# A nanobody against the helical face of phage tail protein GpE+E

The surface this nanobody covered was mostly helix: a stretch of small and hydrophobic side chains, followed by a run of long polar and charged ones. It belonged to GpE+E, a phage tail protein from Pseudomonadota.

Target sequence: MSQTPKTVTIPLEEPILRGEQKIDQLTLRRPQAGELRGVRLAELTNGDVGAVLAVLPRISSPILTPTEAAELDPVDLAAATSEIIGFFMTKPQRQELEARKSSY

Starting nanobody: QVQLQESGGGLVQAGGSLRLSCAASGSPGYFFLMGWYRQAPGKQRELVAHSILSLSTYYADSVKGRFTISRDNAKNTVYLQMNSLKPEDTAVYYCNAAYLSGSSGFYDYWGQGTQVTVSS

Structure prediction before any mutation:
């Protein structure tokens, strides 16, 4: 049975430096409604960079500052955006993807 | 407006290789799904391969092991490397890209298609 995972881990192509600490991966969790406050869902689900940068600091482990999120390498931002979009896939959408494999 | 442009089709002998490319322009963001369909004369359009985000790929059984899909998300471009081509691979190949649509569907975009002809 296919389910949207509650967390995903992304290796960073360009690690984040926090003093002497080196962050080389991020774990993102599925946002709760409160973490979407102030964000338009349509923009987030279509990969709008502003929407992604607003949500990303709220759901990352380690918790990123807004400045650290805004300084992400574009490749790492694209990966994070991809995973965030995936959290919003519904059961009907998953079912349609499976149907494409047999009907198209 | 989103536009998909395929390239790389052509005539090739059986056993040969081709690489299809599809560049998306006018996209406001990152596609949830990019993929390739094909339609041979007199047949229904069929899914060949798709790539969902950075997470998963799918291949039709008829092409598995011979075709490889890849994405360059920074360029909003999807590729299909087709090796060990057979005459039955002859078809028009269509690029597809999609966003999630609300709670139950997708916003799909389609290219105009590129012809692949495999001679025996």
């Amino acid at each position: 049975m296919s389910q949207t995972p509650k967390t995903v881990t992304i290796p960073l192509e360009e690690p984040i430096l926090r003093g002497e600490q080196k962050i080389d991966q991020l774990t993102l969790r599925r946002p709760q409604a409160g973490e979407l406050r102030g964000v338009r869902l349509a923009e987030l689900t279509n990969g709008d960079v502003g929407a992604v940068l607003a949500v990303l600091p709220r759901i990352s482990s380690p918790i990123l500052t807004p400045t650290e999120a805004a300084e992400l390498d574009p490749v790492d931002l694209a990966a994070a955006t991809s995973e965030i979009i995936g959290f919003f896939m519904t059961k009907p959408q998953r079912q349609e993807l499976e149907a494409r494999k047999s009907s198209y | 407006q989103v536009q998909l442009q395929e390239s790389g089709g052509g005539l090739v002998q059986a056993g040969g290789s081709l690489r299809l490319s599809c560049a998306a322009s006018g996209s406001p963001g990152y596609f949830f799904l990019m993929g390739w369909y094909r339609q041979a004369p007199g047949k229904q359009r069929e899914l060949v391969a798709h790539s969902i985000l950075s997470l998963s790929t799918y291949y039709a059984d008829s092409v598995k092991g011979r075709f490889t899909i890849s994405r360059d998300n920074a360029k909003n471009t999807v590729y299909l490397q087709m090796n060990s081509l057979k005459p039955e691979d002859t078809a028009v190949y269509y690029c597809n890209a999609a966003y999630l649509s609300g709670s139950s569907g997708f916003y799909d975009y389609w290219g105009q298609g590129t012809q692949v002809t495999v001679s025996s």

Every structure and outcome here was computed, with effects judged by comparing predicted interfaces, and none was measured. At each step a script mutated the incumbent, the best design so far. Mutations are always in the binder, and numbering runs sequentially along each chain rather than following an antibody scheme.

## CDR1 and its neighbors

Step 1 combined Phe32→Leu in CDR1, His50→Leu in CDR2, and Tyr99→Lys and Leu100→Pro in CDR3. Phe32 had rested on the target's Ile85, Met89 and Leu97. The others made only glancing contact: His50 with Leu97 and Lys101, Tyr99 with Asn46, and Leu100 with Asn46, Ile85, Phe88 and Gln93.

The variant scored above the start and became the incumbent. Leu32 kept Ile85, while the other new side chains touched little or nothing. Elsewhere, the binder's Tyr30 reached Ile85 and its Leu33 reached Arg100. The binder may have settled better overall, but no single mutation can be credited.

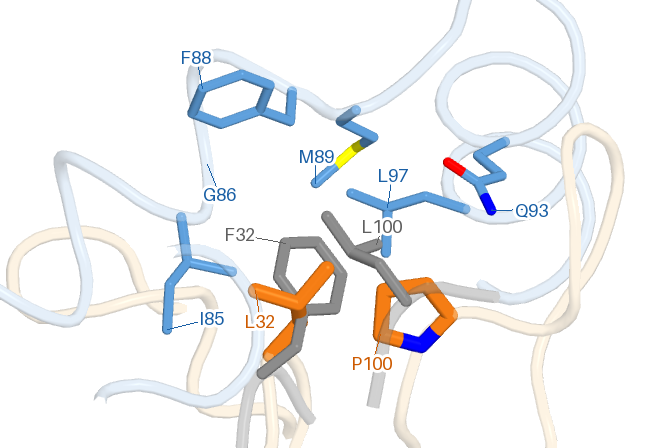
Phe32→Leu and Leu100→Pro near the target's Ile85, Met89 and Gln93, with old side chains in gray, new ones in orange and target residues in blue. Here and below, any dashes link polar atoms that lie close in one sampled model; the text counts only contacts that most of the models share.

Step 2 tried Tyr30→Trp, where the tyrosine lay against the target's Gly47, Thr81 and Ile85. The ranking was essentially unchanged, and the incumbent stayed. Tryptophan covered Ala78, Thr81, Ser82 and Ile85 but left Gly47, apparently an even trade.

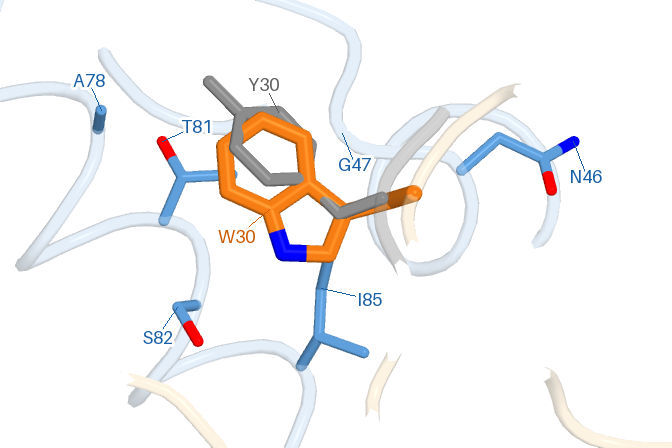
Tyr30→Trp beside the target's Gly47, Ala78, Thr81, Ser82 and Ile85.

Step 3 paired Leu32→Phe with Gly102→Leu and Ser104→Gly in CDR3. Leu32 had leaned on the target's Ile85, Gly102 had a backbone hydrogen bond to Gln93, and Ser104 had brushed Thr90, Pro92 and Gln93. This variant ranked far lower. It could not be placed reliably on the target, leaving no contacts to explain the drop.

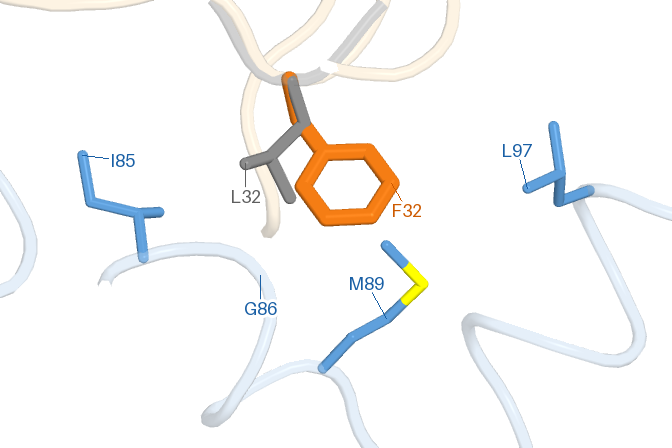
Leu32→Phe, with the variant laid onto the earlier pose, near the target's Ile85, Met89 and Leu97.

Step 4 made Gly29→Lys, Tyr30→Thr and Ser101→Thr. Gly29 had no stable partner, Tyr30 met the target's Gly47, Thr81 and Ile85, and Ser101 grazed Gln93. The set was predicted to weaken binding sharply, and again the binder's position was uncertain. Losing the aromatic ring is a plausible cause, though either other mutation could have contributed.

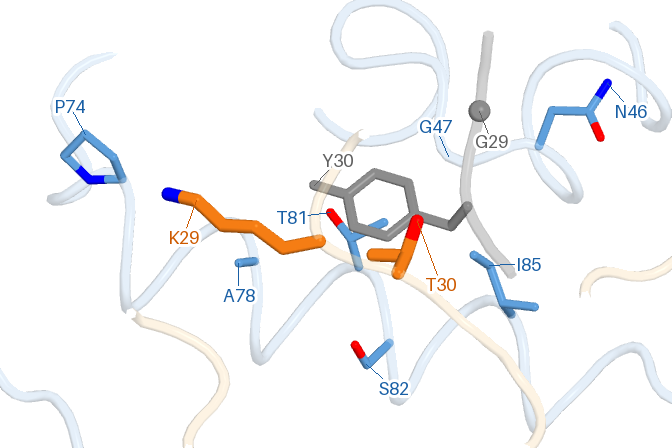
Tyr30→Thr and Gly29→Lys near the target's Asn46, Gly47, Thr81 and Ile85.

## The tip of CDR3

Step 5 took Gly102→Leu alone, replacing the glycine whose backbone bonded to the target's Gln93. It scored below the incumbent. The leucine found no lasting partner, and the binder's Ser103 lost its backbone hydrogen bond to Thr90. In this version of the loop, the mutation seemed to cost polar contacts without burying anything in return.

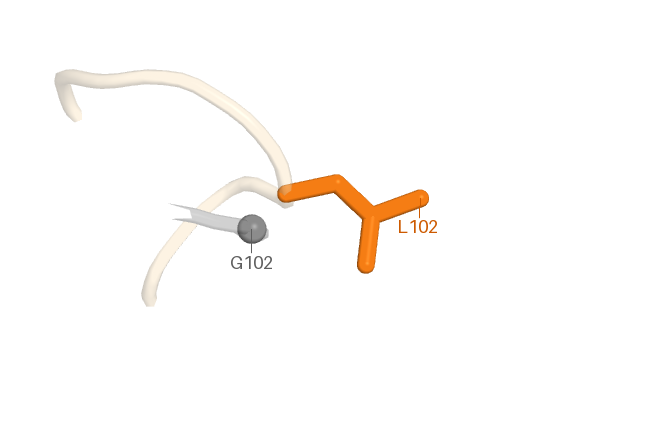
Gly102→Leu, with no target residue close enough to be drawn.

Step 6 made Ser103→Tyr, at the residue whose backbone bonded to the target's Thr90. It ranked level with the incumbent and was not kept. The bond survived and the ring settled against Thr90 and Pro92, extra contact that was evidently worth little.

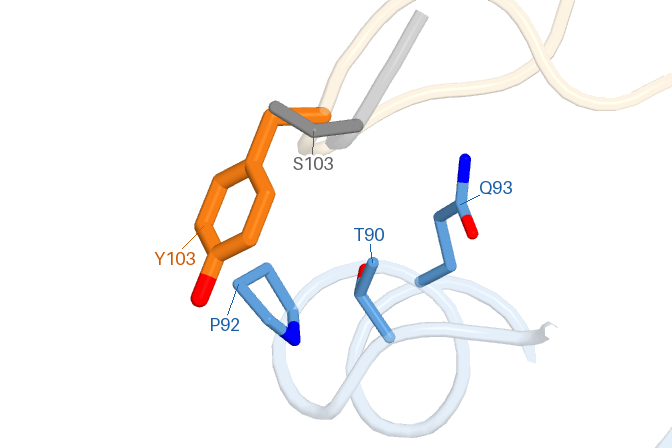
Ser103→Tyr beside the target's Thr90, Pro92 and Gln93.

Step 7 brought together Pro100→Leu, Gly102→Leu and Ser104→Gly. Pro100 had only skimmed the target's Gln93, Gly102 had bonded to it, and Ser104 had lightly touched Thr90, Pro92 and Gln93.

The combination was predicted to strengthen binding and became the incumbent. Leu100 nestled against Ile85, Phe88, Met89 and Gln93, while Leu102 reached a new patch formed by Leu41, Ala42 and Thr45. Gly104 stayed peripheral, and the binder's Ser101 took up a backbone bond to Gln93. Leu102 and Gly104 had both been present in step 3, alongside Phe32 and Pro100, so context mattered. Removing the rigid proline may have helped the loop bring both leucines onto hydrophobic surface.

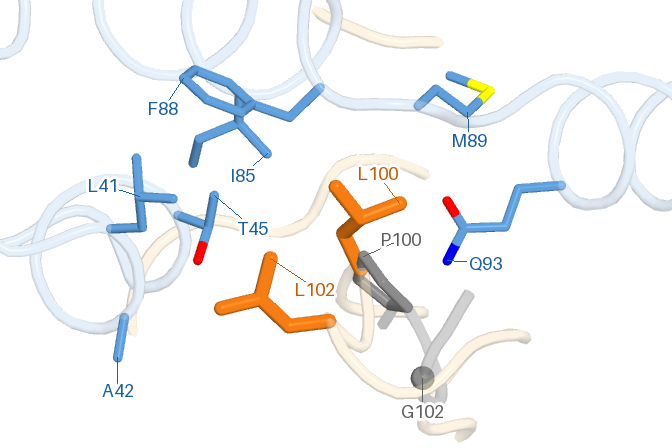
Pro100→Leu and Gly102→Leu with the target's Leu41, Ala42, Thr45, Ile85, Phe88, Met89 and Gln93.

## CDR2 and CDR3 along the helices

Step 8 was Leu55→Gly in CDR2. The leucine had pressed against the target's Glu83 and bonded to it through the backbone. The variant ranked higher and took over as incumbent.

Gly55 made no steady contact, and the gains appeared in CDR1: Tyr30 formed a main-chain hydrogen bond with the target's Gly47 and met Val49, while Leu32 moved from Met89 back to Ile85. A greasy side chain is a poor partner for glutamate, and removing it may have let the binder seat itself better.

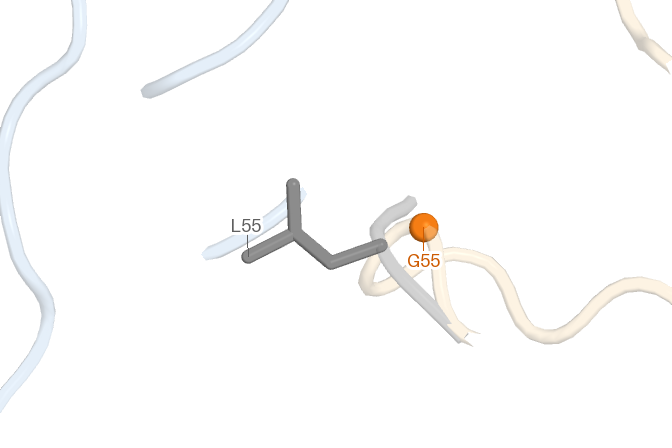
Leu55→Gly, with the old binder laid onto the new pose and no target residue close enough to be drawn.

Step 9 combined Leu53→Ser, Lys99→Arg and Leu100→Pro. Leu53 had covered the target's Ala78, Thr81 and Ser82. Lys99 had lain along Asn46 and bonded to its backbone, and Leu100 had touched Thr45, Ile85, Phe88, Met89 and Gln93.

The result scored far below the incumbent. Ser53 hardly reached the helix, Arg99 lost the hydrogen bond, and Pro100 kept only Ile85 and Met89. Tyr30 also lost its main-chain bond to the target's Asn46. Reduced hydrophobic burial probably contributed, though the losses cannot be separated.

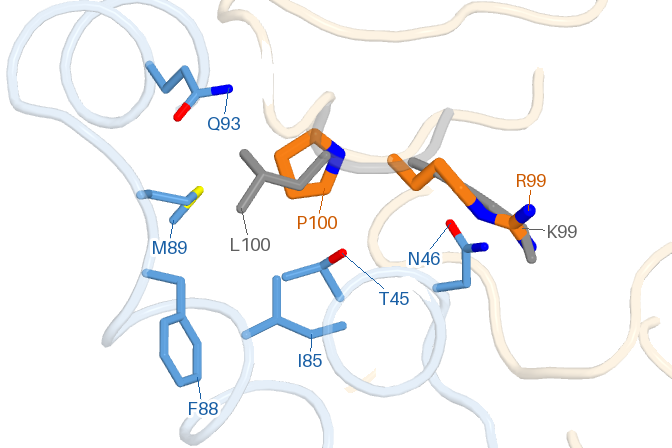
Leu100→Pro and Lys99→Arg near the target's Thr45, Asn46, Ile85, Phe88, Met89 and Gln93.

Step 10 introduced Ser54→His, Ser101→Phe, Gly105→Tyr and Phe106→Tyr. Ser54 had bonded through its backbone to the target's Ser82, as Ser101 and Gly105 had to Gln93. Phe106 had rested on Gln93, Glu96 and Arg100. The set was expected to hurt badly, and no dependable binding arrangement emerged. Rings may have crowded positions where the backbone approached the target closely, but that remains a guess.

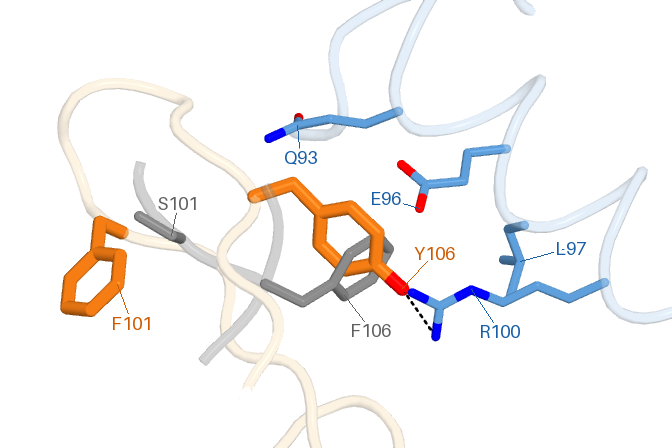
Phe106→Tyr and Ser101→Phe near the target's Gln93, Glu96, Leu97 and Arg100.

Step 11 changed Ile52→Asn, at a residue only loosely in touch with the target's Ser82, Leu97 and Lys101. It ranked lower. Asparagine held no stable contact, the binder's Leu50 lost Lys101, and Ser54 lost its bond to Ser82. The isoleucine may have been supporting its CDR2 neighbors.

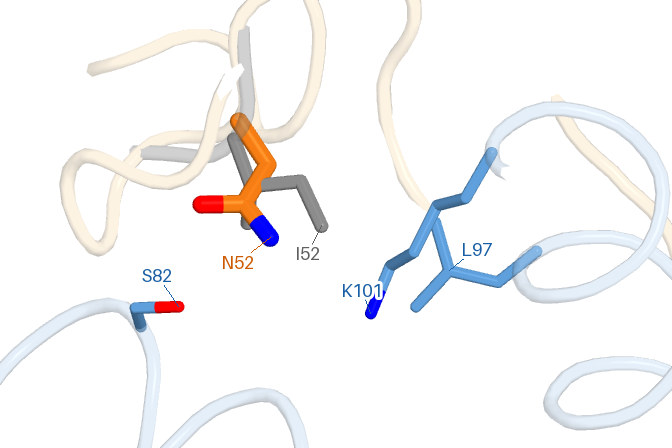
Ile52→Asn near the target's Ser82, Leu97 and Lys101.

## The target's loop around Gly47

Step 12 tested Gly29→Leu, where the glycine sat lightly against the target's Asn46, Gly47 and Asp48. Predicted binding weakened greatly. The binder shifted, the leucine found no partner, and Tyr30 lost Val49 along with its main-chain bonds to Asn46 and Gly47. Glycine's small size or backbone freedom probably allowed the loops to pair closely.

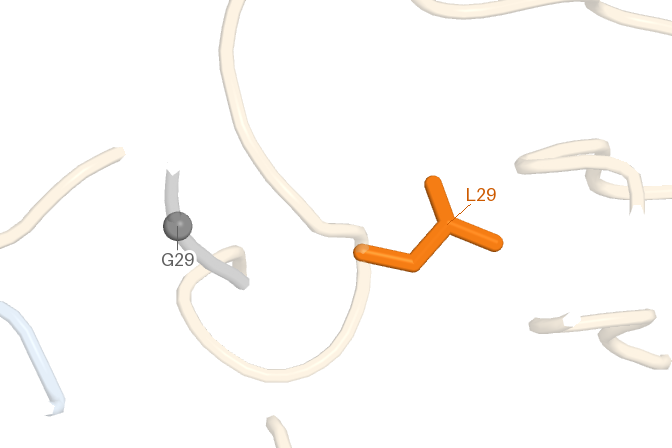
Gly29→Leu, with the old binder laid onto the new pose and no target residue close enough to be drawn.

Step 13 made Pro28→Ser, Leu50→His, Tyr58→Asp and Lys99→Arg. Pro28 had no steady contact, Leu50 lay against the target's Arg100 and Lys101, Tyr58 against Lys101, and Lys99 bonded to the backbone of Asn46.

The variant scored below the incumbent. Ser28 gained a hydrogen bond to Asp48, and Arg99 kept the bond to Asn46. His50 retained only Arg100, and Asp58 touched Lys101 without forming a salt bridge. Arginine and lysine have long hydrocarbon stems, which the original leucine and tyrosine may have covered better.

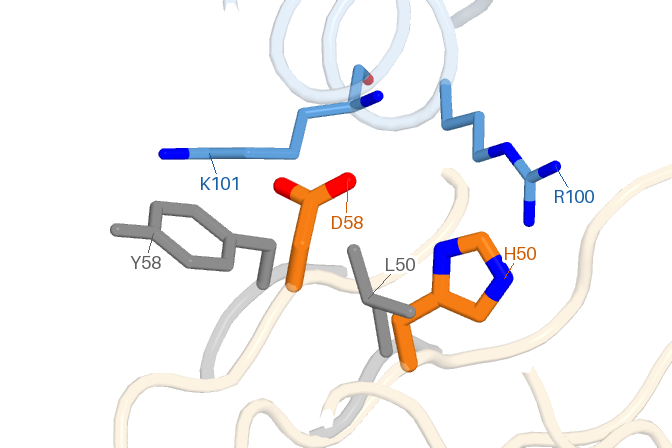
Leu50→His and Tyr58→Asp beside the target's Arg100 and Lys101.

## Around the target's Ser82 and Glu83

Step 14 was Ser54→Asn, at the position whose backbone bonded to the target's Ser82. It made no real difference to the ranking, so serine stayed. Asparagine kept that bond and added one to Glu83, which perhaps did little more than replace a bond to water.

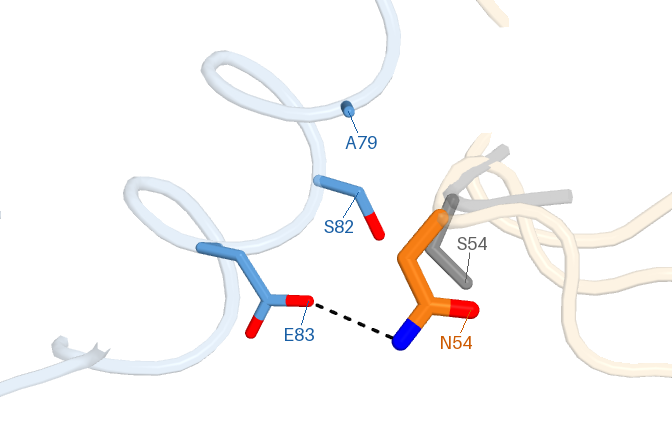
Ser54→Asn near the target's Ala79, Ser82 and Glu83.

Step 15 tried Leu53→Lys, replacing the side chain that covered the target's Ala78, Thr81 and Ser82. It ranked much lower. Lysine moved toward Glu83 and Gly86, forming a salt bridge with the glutamate, while the binder's Tyr30 lost Val49, Thr81 and its bond to Gly47. The charge pair apparently could not repay the lost packing, which fits the result with serine here in step 9.

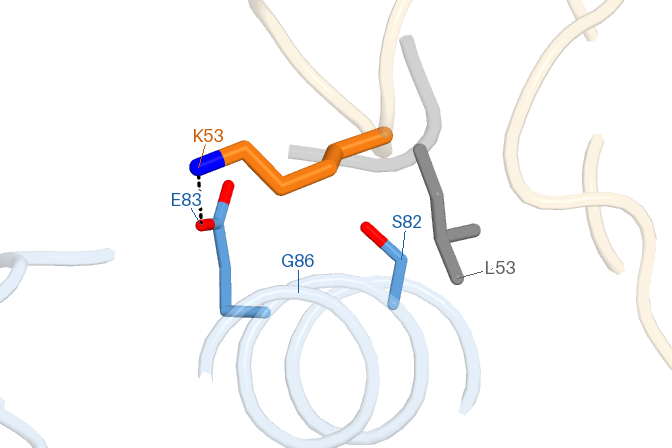
Leu53→Lys, with the old binder laid onto the new pose, near the target's Ser82, Glu83 and Gly86.

Step 16 combined Leu50→His, Ile52→Leu and Lys99→Arg. Leu50 had contacted the target's Arg100 and Lys101, Ile52 had grazed Ser82, Leu97 and Lys101, and Lys99 had bonded to Asn46.

This scored well below the incumbent, a large drop. His50 again lost Lys101, Leu52 only brushed Leu97, Arg99 lacked the hydrogen bond, and the binder's Leu33 came away from Leu97. Together with step 11, this hints that isoleucine's shape mattered at position 52, although the companion mutations cloud the comparison.

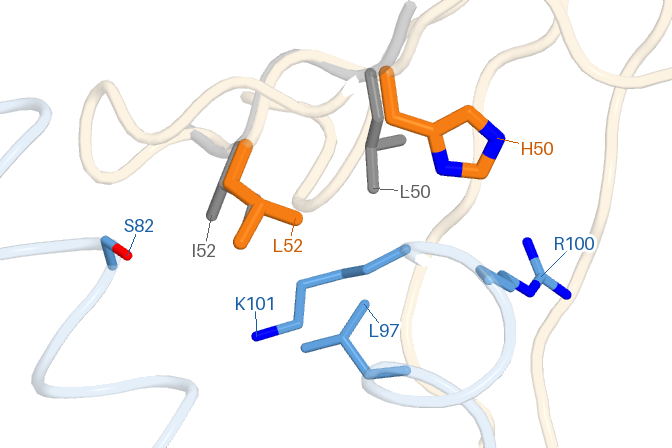
Leu50→His and Ile52→Leu near the target's Ser82, Leu97, Arg100 and Lys101.

Step 17 made Leu33→Ala, Ser54→Gln and Gly105→Ser. Leu33 had sat against the target's Leu97 and Arg100, while the backbones of Ser54 and Gly105 had bonded to Ser82 and Gln93 respectively.

The trio was expected to hurt. In a shifted pose, Gln54 touched Pro5, Val8, Gly86 and Phe87 and bonded to Glu83 and Arg94. Ser105 bonded to Glu96, and Ala33 kept only Leu97. Tyr30, however, lost Val49 and its main-chain bonds to Asn46 and Gly47, which probably outweighed the new contacts.

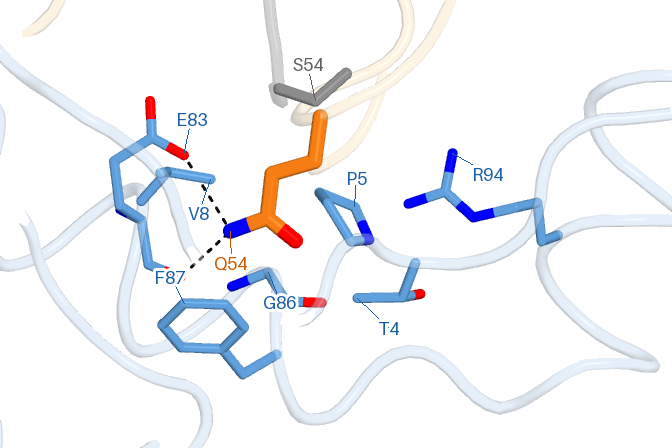
Ser54→Gln, with the old binder laid onto the new pose, among the target's Pro5, Val8, Glu83, Gly86, Phe87 and Arg94.

## What this target wants

The best design overall came from step 8. It ranked far above the start, with a confidently predicted interface, and carried Phe32→Leu, His50→Leu, Leu55→Gly, Tyr99→Lys, Gly102→Leu and Ser104→Gly. Position 100 had returned to its original leucine.

Final nanobody: QVQLQESGGGLVQAGGSLRLSCAASGSPGYFLLMGWYRQAPGKQRELVALSILSGSTYYADSVKGRFTISRDNAKNTVYLQMNSLKPEDTAVYYCNAAKLSLSGGFYDYWGQGTQVTVSS

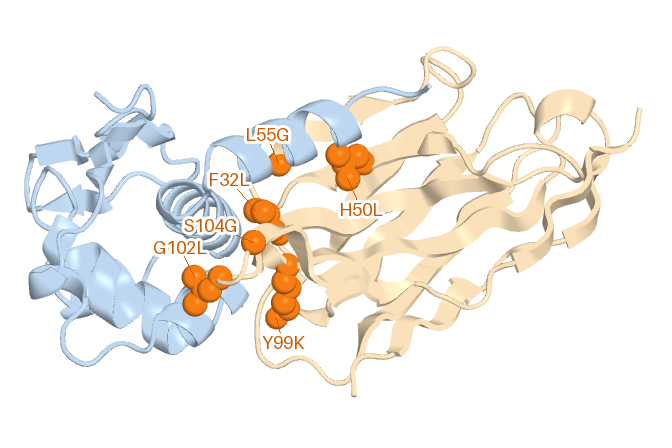
The final complex, with the target in pale blue, the binder in pale orange and side chains that differ from the start as orange spheres.

The predictions favor leucines on the target's helices: binder position 100 against Ile85, Phe88 and Met89, position 102 against Leu41, Ala42 and Thr45, and position 53 against Ala78, Thr81 and Ser82. In the best model, the binder's Leu33, Leu50, Tyr58 and Phe106 also covered the stretch from the target's Gln93 to Lys101, and its Asp108 formed a salt bridge with Arg100.

They also favor close backbone contact. That means glycine at binder position 29 and an aromatic at 30, where tyrosine paired with the target's Asn46 and Gly47, with Lys99 alongside. Small residues at binder positions 101 and 105 bonded to the target's Gln93, although neither was varied alone. In CDR2, isoleucine was preferred at 52 and glycine at 55.

The predictions argue against bulk at binder position 29, polar replacements at 52 or 53, and proline at 100 when 102 is leucine. They give no reason to chase the target's Glu83, since new bonds to it never raised the ranking, least of all when they came at the expense of Tyr30's hold on the Gly47 loop.